Editing a nanobody against a CP12 domain-containing protein

The nanobody covers a surface made of helices and a loop near the end of the target chain, where exposed hydrophobic side chains lie among polar and charged ones. The target is a CP12 domain-containing protein from Synechococcales.

Target sequence: MATIGDQLQTYRTALAEAQAKGDQAIARKIEQQIKDLEDFQQRHPDEAVAPSPLEVFCDLNPSDINCLVYDD

Starting nanobody: EVQLVESGGGLVQPGGSLRLSCAASGRTDLILTMAWYRQAPGKGRELVAGINFRGSTDYADSVKGRFTISRDNAKNTLYLQMNSLRPEDTAVYYCVAVALRSVGDVVLYGDPTEYWGQGTLVTVSS

Folding the sequences together gives this model.
């Protein structure tokens, strides 16, 4: 069972690889993903298990149409 | 990263029923929403029905009460049950998935994109 810390380590390793290749567009995207997951961790300090990517997206974008729940 | 294959289209008489299927493969764990769009001859594509990963559904007014969208998460298959079909329902029906992208093992939380199938033709005619 992956923790948020395990996921962050995976992303930091991927960031270092993108930086070493000089791929700054991918590096910036990975940096943002790390920040988003760290921000999730700060908002949910009692959650040790890494959230699904879909739940992180919806936590960041609660009004996104893909995240809405309708009564009908 | 996501592939969609539609099936189930065909010729049906008015008042009849038809069930469309869409098999999803690839990174299906990243799919936020699946939907059916349709395009009648000479017209633009229009949303028919959608279902998001939380199970919430939305329908075009023209199909409410007649069409039912559903998704089998175990099979990664989207369905559209079409009842009480009318000639106006004649169109190419497209399966669409909105999914998060990834770069290797890293999921890009802010960059959903759309994936489209090839379409399946439904003809409603006497």
């Amino acid at each position: 069972m992956a923790t948020i810390g395990d996921q962050l380590q995976t992303y930091r390793t991927a960031l270092a690889e993108a930086q070493a290749k000089g791929d700054q567009a991918i590096a910036r995207k990975i940096e943002q993903q790390i920040k988003d997951l760290e921000d999730f961790q700060q908002r949910h300090p009692d959650e040790a298990v890494a959230p699904s990517p879909l739940e992180v997206f919806c936590d960041l974008n609660p009004s996104d149409i893909n995240c809405l729940v309708y009564d009908d | 990263e996501v592939q969609l294959v539609e099936s189930g289209g065909g010729l049906v008489q008015p008042g009849g029923s038809l069930r469309l299927s869409c098999a999803a493969s690839g990174r299906t764990d990243l799919i936020l929403t699946m939907a059916w769009y349709r395009q009648a001859p000479g017209k633009g594509r229009e949303l028919v029905a959608g279902i998001n990963f939380r199970g919430s559904t939305d329908y075009a007014d023209s199909v409410k009460g007649r069409f039912t969208i559903s998704r089998d998460n175990a099979k990664n298959t989207l369905y559209l049950q079409m009842n009480s079909l009318r000639p106006e329902d004649t169109a190419v029906y497209y399966c669409v998935a909105v999914a998060l992208r990834s770069v290797g093992d890293v999921v890009l939380y802010g960059d959903p994109t759309e994936y489209w199938g090839q379409g399946t033709l439904v003809t409603v005619s006497s």

Numbering runs sequentially along each chain, not by an antibody scheme. At the start, the binder's CDR1 loop lies against the target's Pro53 to Phe57 helical stretch and Asn66, CDR2 follows the target loop from Asn66 to Tyr70, and CDR3 spreads across the helices. All effects on binding are judged from a model's assessment of a predicted interface, so structures and outcomes alike are computed, not measured.

1. Problem: What comes of editing serine 102 to leucine and valine 107 to isoleucine in CDR3? Solution: Predicted affinity stays about level. Binder position 102 finds no lasting partner with either side chain. Ile107, like the valine, rests on target Pro53 and hydrogen bonds through its backbone to target Gln33. The starting design is retained.

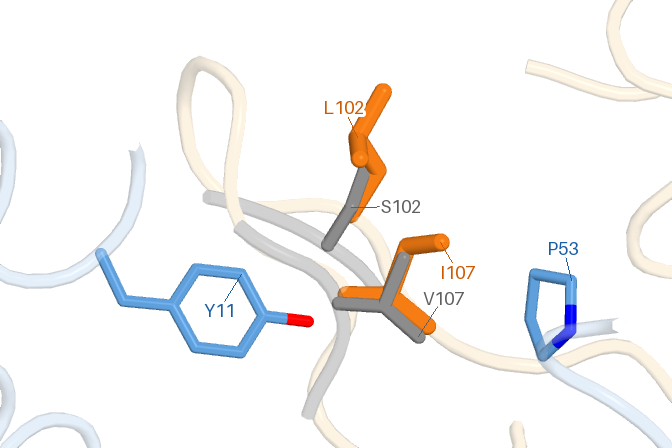
Valine 107 to isoleucine and serine 102 to leucine, with old side chains gray, new ones orange, and target Tyr11 and Pro53 blue. In every panel, a dashed line is a polar contact in that particular model; the text goes by what most predictions agree on, which may be fewer bonds.

2. Problem: How does threonine 57 to isoleucine in CDR2 fare? Solution: The modelled interface is about as good as before. Either residue only grazes target Tyr70, so the more hydrophobic side chain seems to have little to bury itself against. The edit is set aside.

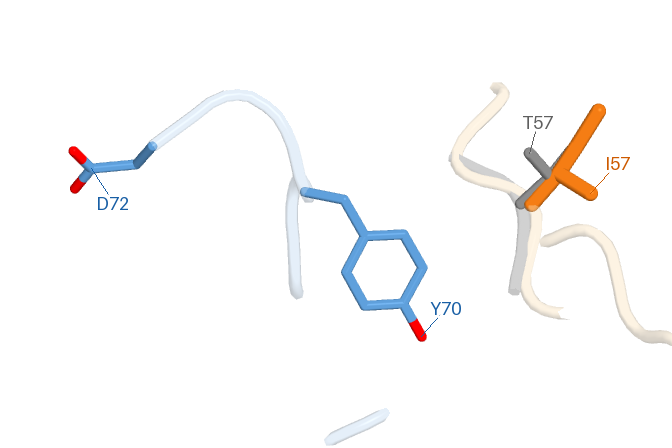
Threonine 57 to isoleucine, with target Tyr70 and Asp72.

3. Problem: What does leucine 30 to glycine do in CDR1? Solution: Predicted affinity rises sharply, making this the best design so far. The leucine lies against target Pro53, whereas the glycine just brushes target Leu54. Elsewhere, binder Asp58 comes to rest on target Tyr70 and binder Val98 on target Asn66, while binder Arg54 leaves target Val69. Binder Tyr109 switches its hydrogen bond from target Tyr11 to Asp36. Removing bulk and freeing the backbone may let the loops settle more favorably.

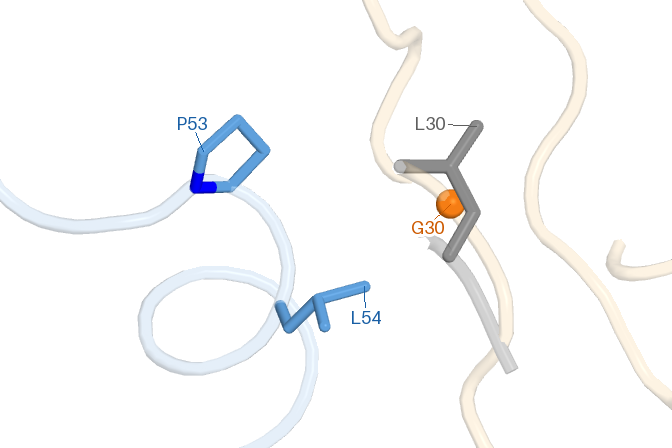
Leucine 30 to glycine, with target Pro53 and Leu54.

4. Problem: What follows from leucine 100 to isoleucine with aspartate 105 to asparagine, both in CDR3? Solution: The modelled interface deteriorates badly, and neither edit is kept. Beforehand, binder Leu100 sits against target Leu54 and Phe57, and binder Asp105 skims target Thr10. Afterwards the nanobody cannot be placed reliably, so there are no new contacts to interpret. Branching nearer the backbone might spoil the fit at position 100, but the lost charge at 105 could also matter.

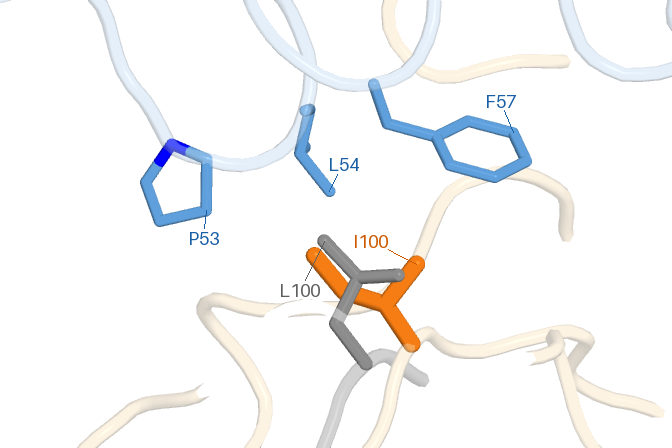
Leucine 100 to isoleucine, with target Pro53, Leu54 and Phe57.

5. Problem: How does CDR3 respond to tyrosine 109 to phenylalanine plus glycine 110 to proline? Solution: The modelled interaction gets much weaker. Binder Tyr109 nestles among target Gln33, Asp36, Val56, Phe57 and Leu60, hydrogen bonding to Asp36 and, by its backbone, to Gln33. Phe109 instead lies against target Lys29, and binder Leu108 takes over Val107's contacts with target Gln33 and Pro53. Position 110 grazes target Phe57 either way. The loop appears to slip by one residue, perhaps because proline restricts its backbone, though this design cannot separate the edits. Both are dropped.

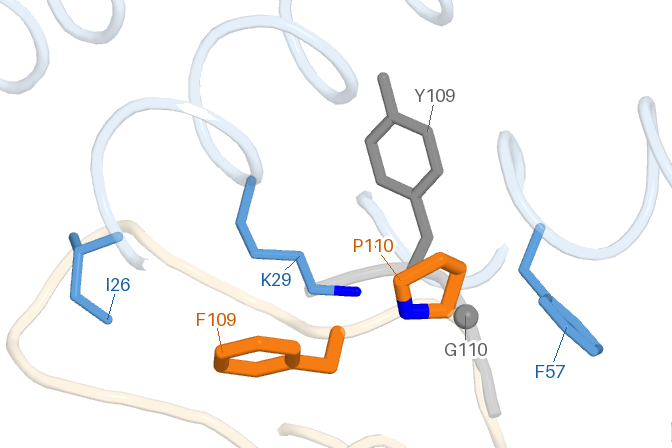
Tyrosine 109 to phenylalanine and glycine 110 to proline, with the old binder laid onto the new pose beside target Ile26, Lys29 and Phe57.

6. Problem: What about aspartate 58 to threonine in CDR2 with valine 107 to tyrosine in CDR3? Solution: Predicted affinity falls, and the pair is discarded. Thr58 loses the aspartate's contact with target Tyr70, while Tyr107 merely repeats the valine's contacts with target Gln33 and Pro53. Binder Tyr109 leaves target Asp36 and Phe57 to hydrogen bond with Tyr11 again, and binder Arg54 regains target Val69. Either edit could be responsible.

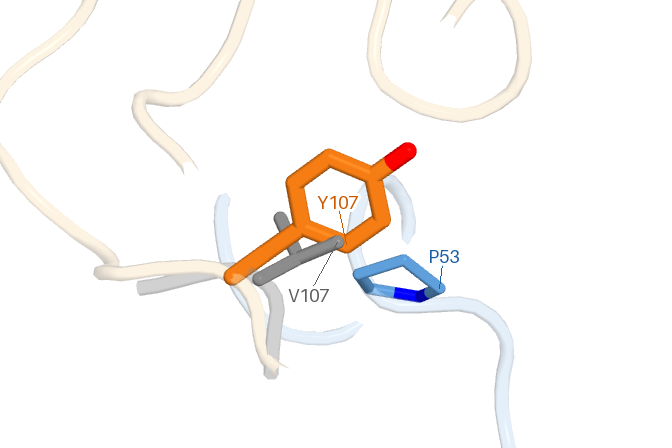
Valine 107 to tyrosine, with target Pro53.

7. Problem: What is the effect of serine 56 to isoleucine in CDR2? Solution: Predicted affinity hardly moves. The serine touches target Val69 and hydrogen bonds to the backbone of target Tyr70. Isoleucine cannot make that bond but lies along target Leu68, Val69 and Tyr70. Binder Arg54 also reaches target Val69, while binder Asp58 leaves target Tyr70 and binder Tyr109 loses its bond to target Asp36. Gains and losses seem to cancel, and the edit is not adopted.

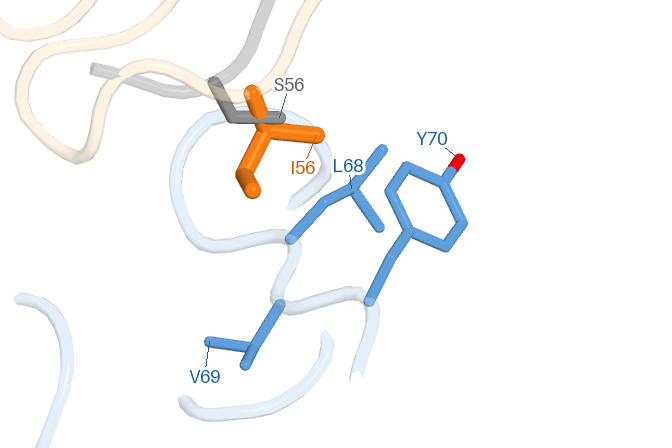
Serine 56 to isoleucine, with target Leu68, Val69 and Tyr70.

8. Problem: How does arginine 54 to phenylalanine in CDR2 turn out? Solution: The modelled interaction is about equally strong. The arginine forms a salt bridge with target Glu55, touches target Cys58 and hydrogen bonds to the backbone of target Cys67. The ring instead covers target Cys58, Cys67 and Val69, and binder Asp111 loses its salt bridge with target Lys29. Hydrophobic contact apparently makes up for the polar losses. Arg54 stays.

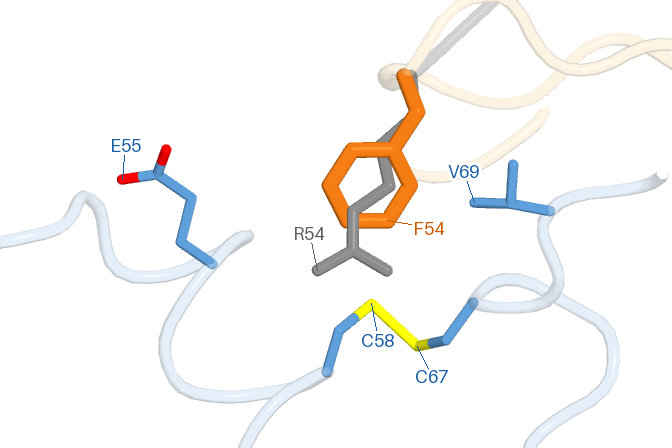
Arginine 54 to phenylalanine, with target Glu55, Cys58, Cys67 and Val69.

9. Problem: What happens when threonine 57 to isoleucine is combined with valine 107 to isoleucine? Solution: The modelled interface improves, and both edits enter the best design so far. Binder Ile57 still only skims target Tyr70, and binder Ile107 keeps the valine's contacts with target Gln33 and Pro53. The contacts do not explain the gain. Neither edit helps in the earlier designs that lack Gly30, and neither can be credited alone here.

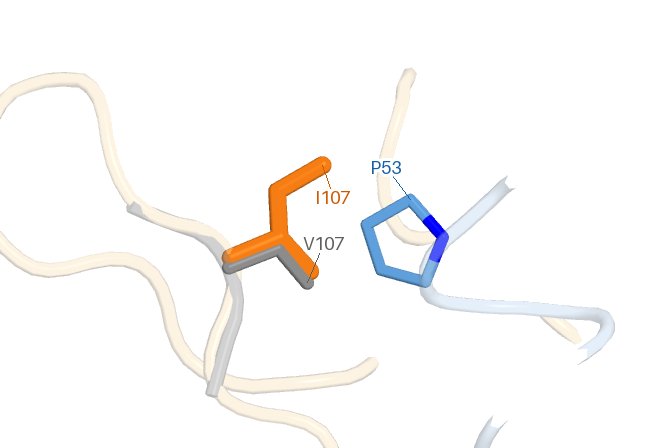
Valine 107 to isoleucine, with target Pro53.

10. Problem: What results from leucine 32 to tyrosine in CDR1? Solution: Predicted affinity falls steeply, so the leucine remains. It fits against target Leu54, Phe57 and Asn66, whereas the tyrosine holds no stable contact. Binder Ser56 also loses its bond to target Tyr70, binder Leu100 leaves target Phe57, and binder Tyr109 trades target Leu60 for Pro53. The longer, rigid side chain is probably too large for this spot.

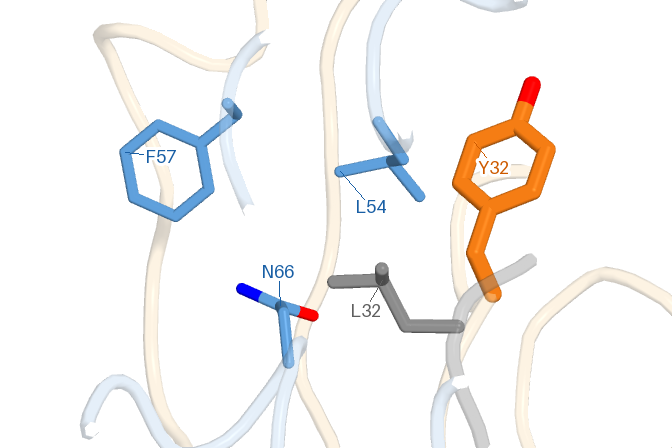
Leucine 32 to tyrosine, with target Leu54, Phe57 and Asn66.

11. Problem: What does leucine 108 to isoleucine bring in CDR3? Solution: The modelled interaction gets weaker. Both isomers lean on target Lys29, but the binder's neighboring Tyr109 gives up its bond to target Asp36 and its contact with Phe57 in favor of target Tyr11 and Pro53. A branch closer to the backbone may nudge the loop. Leu108 is retained.

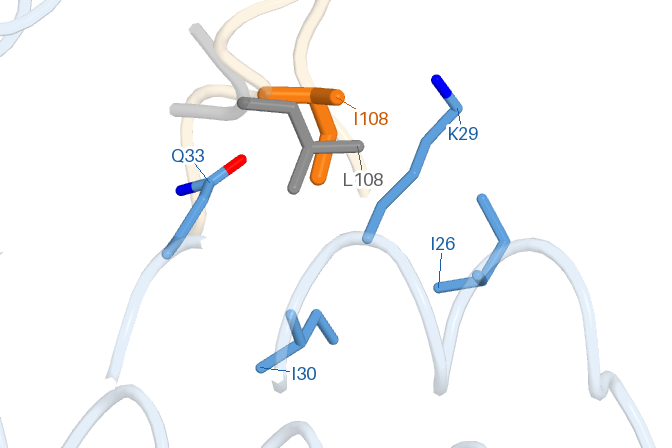
Leucine 108 to isoleucine, with target Ile26, Lys29, Ile30 and Gln33.

12. Problem: How does isoleucine 107 to threonine in CDR3 compare? Solution: Predicted affinity falls, and Ile107 stays. The backbone bond to target Gln33 and the contact with target Pro53 both survive, so no lost partner accounts for the result. A smaller side chain bearing a hydroxyl plausibly suits the nonpolar proline ring less well.

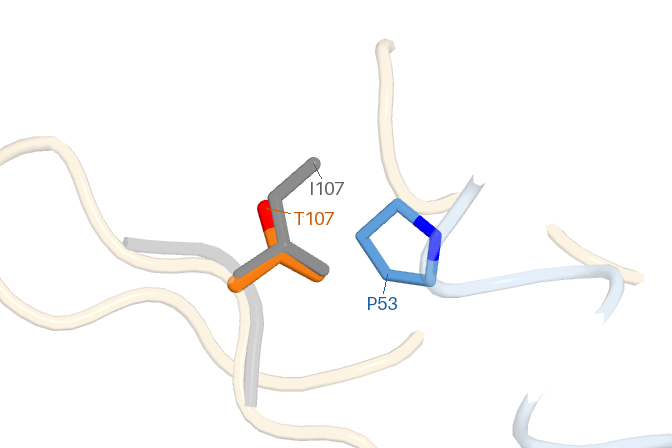
Isoleucine 107 to threonine, with target Pro53.

13. Problem: What does tyrosine 109 to phenylalanine do by itself? Solution: The modelled interface deteriorates greatly, and the edit is rejected. Binder Phe109 keeps the backbone bond to target Gln33 but has no hydroxyl to offer target Asp36. Its ring leaves target Phe57 and Leu60 for Tyr11, Leu37 and Pro53, and new contacts from binder Leu100, Ile107 and Leu108 do not compensate. The hydroxyl probably helps position the ring. Its bond to target Asp36 is unlikely to be the whole explanation, since design 7 loses that bond with no net cost.

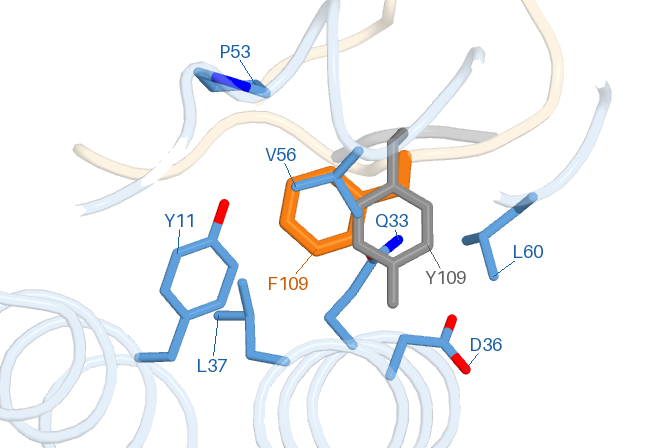
Tyrosine 109 to phenylalanine, with target Tyr11, Gln33, Asp36, Leu37, Pro53, Val56 and Leu60.

14. Problem: What comes of serine 56 to isoleucine in CDR2 with proline 112 to leucine in CDR3? Solution: The modelled interaction gets stronger, giving a new best design so far. Binder Ile56 exchanges hydrogen bonds to the backbone of target Leu68 and Tyr70 for nonpolar contact along Leu68, Val69 and Tyr70. Binder Leu112 meets target Phe57, as the proline does. The neutral result of design 7 hints that the more flexible leucine contributes, but that edit is not tested alone.

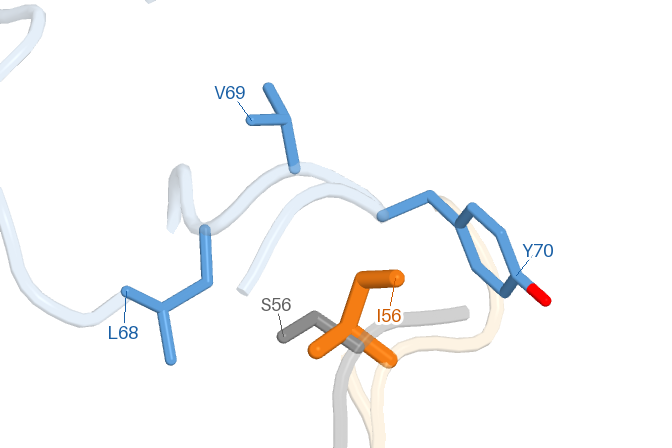
Serine 56 to isoleucine, with target Leu68, Val69 and Tyr70.

15. Problem: How does glycine 110 to serine in CDR3 fare? Solution: Predicted affinity is essentially unchanged. The glycine has no regular partner, and the serine only brushes target Lys29. Binder Val106 gains contact with target Ala14 and binder Asp111 presses against target Lys29, but binder Arg101 brings its positive charge near that same lysine, possibly offsetting any benefit. Gly110 is kept.

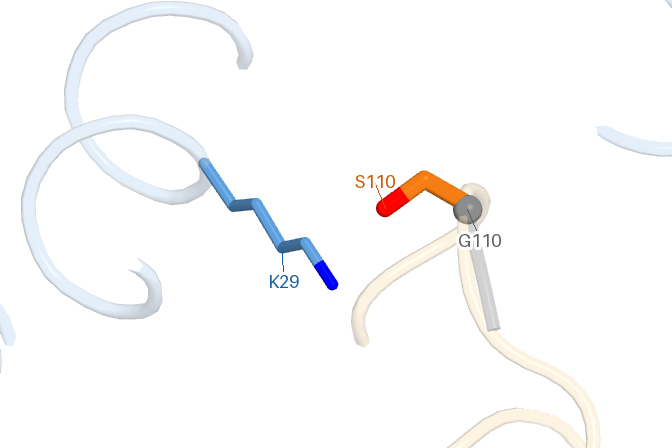
Glycine 110 to serine, with target Lys29.

16. Problem: What follows from phenylalanine 53 to leucine in CDR2? Solution: The modelled interaction becomes far weaker, so binder Phe53 stays. Its ring lies across target Leu54, Glu55 and Cys58, whereas the leucine scarcely reaches target Leu54, Cys58 and Asn66. Binder Asn52 moves a hydrogen bond from the backbone of target Asn66 to that of Ile65, and binder Arg54 shifts from target Cys58 to Leu68. The broad, flat ring seems to seat CDR2 in a way leucine cannot.

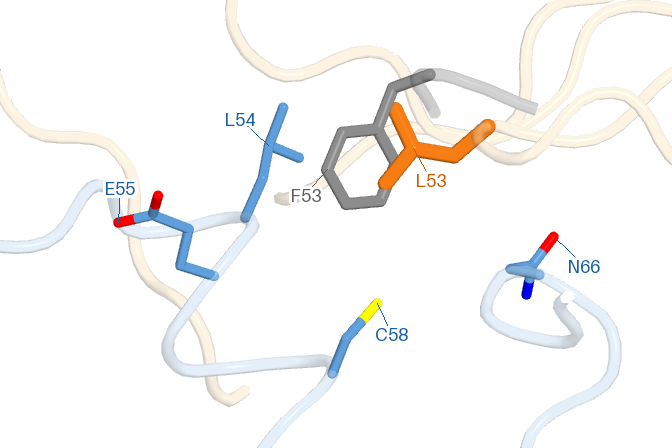
Phenylalanine 53 to leucine, with target Leu54, Glu55, Cys58 and Asn66.

17. Problem: What is the effect of isoleucine 56 to glycine in CDR2? Solution: The modelled interface holds roughly steady. Close contact with target Leu68, Val69 and Tyr70 fades to a light touch, while binder Asn52 settles against target Asn66. Together with design 7, this suggests that position 56 is tolerant despite the isoleucine's contacts. The best design so far keeps Ile56.

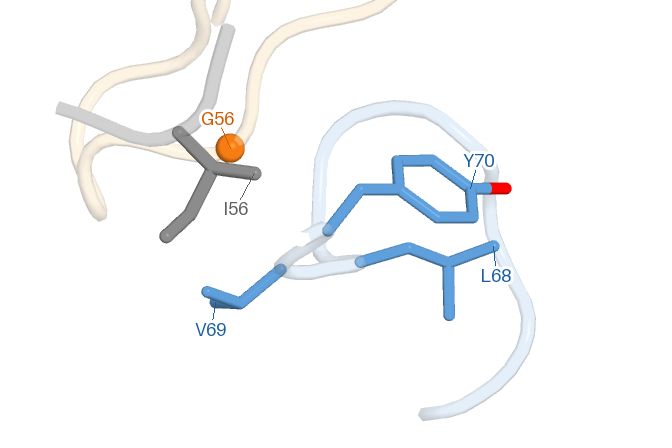
Isoleucine 56 to glycine, with target Leu68, Val69 and Tyr70.

18. Problem: What about aspartate 111 to glutamate in CDR3? Solution: Predicted affinity remains about the same. The aspartate forms a salt bridge with target Lys29, while the longer glutamate makes only glancing contact with it. That ion pair appears to add little, as is common when water competes for the charges. The edit is not carried forward.

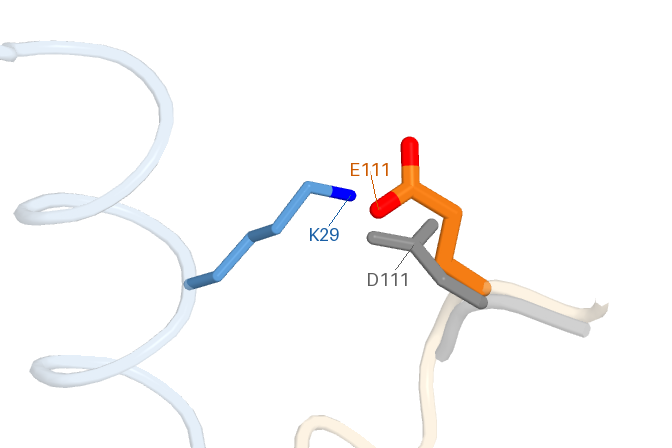
Aspartate 111 to glutamate, with target Lys29.

The best overall is design 14, with a confidently modelled interface and predicted affinity far above that of the start. It carries leucine 30 to glycine, serine 56 to isoleucine, threonine 57 to isoleucine, valine 107 to isoleucine and proline 112 to leucine.

Final nanobody: EVQLVESGGGLVQPGGSLRLSCAASGRTDGILTMAWYRQAPGKGRELVAGINFRGIIDYADSVKGRFTISRDNAKNTLYLQMNSLRPEDTAVYYCVAVALRSVGDVILYGDLTEYWGQGTLVTVSS

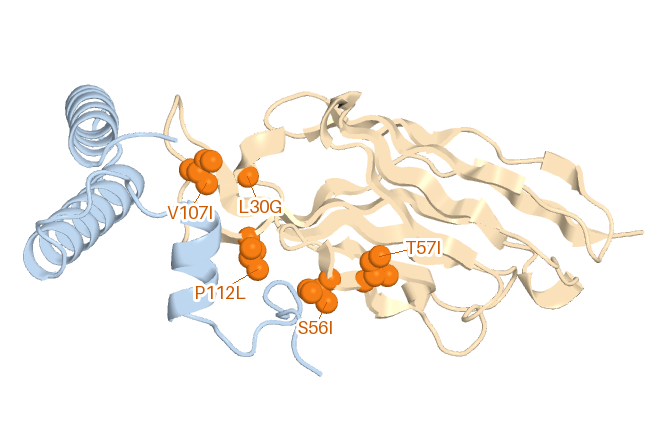
The whole final complex, with the target pale blue, the binder pale orange and side chains that differ from the start as orange spheres.

Against this target, the predictions favor closely fitted hydrophobic side chains around the helix from Pro53 to Leu60. The binder positions that carry the interface are a leucine at 32, an aromatic phenylalanine at 53 and a tyrosine, hydroxyl included, at 109. Binder Leu100 shares that patch, although it is edited only as part of a pair. The predictions also favor glycine over leucine at 30, a nonpolar residue such as isoleucine at 107 against target Pro53, and leucine at 108 beside target Lys29. Binder Ile57 and Leu112 are supported only in combination with other edits.

Binder positions 54, 56 and 111 look more forgiving, and the salt bridges to target Glu55 and Lys29 appear replaceable or dispensable. The things to avoid, by these predictions, are a bulky ring at 32, loss of the ring at 53, a small polar residue at 107, branching next to the backbone at 108 and removal of the hydroxyl at 109.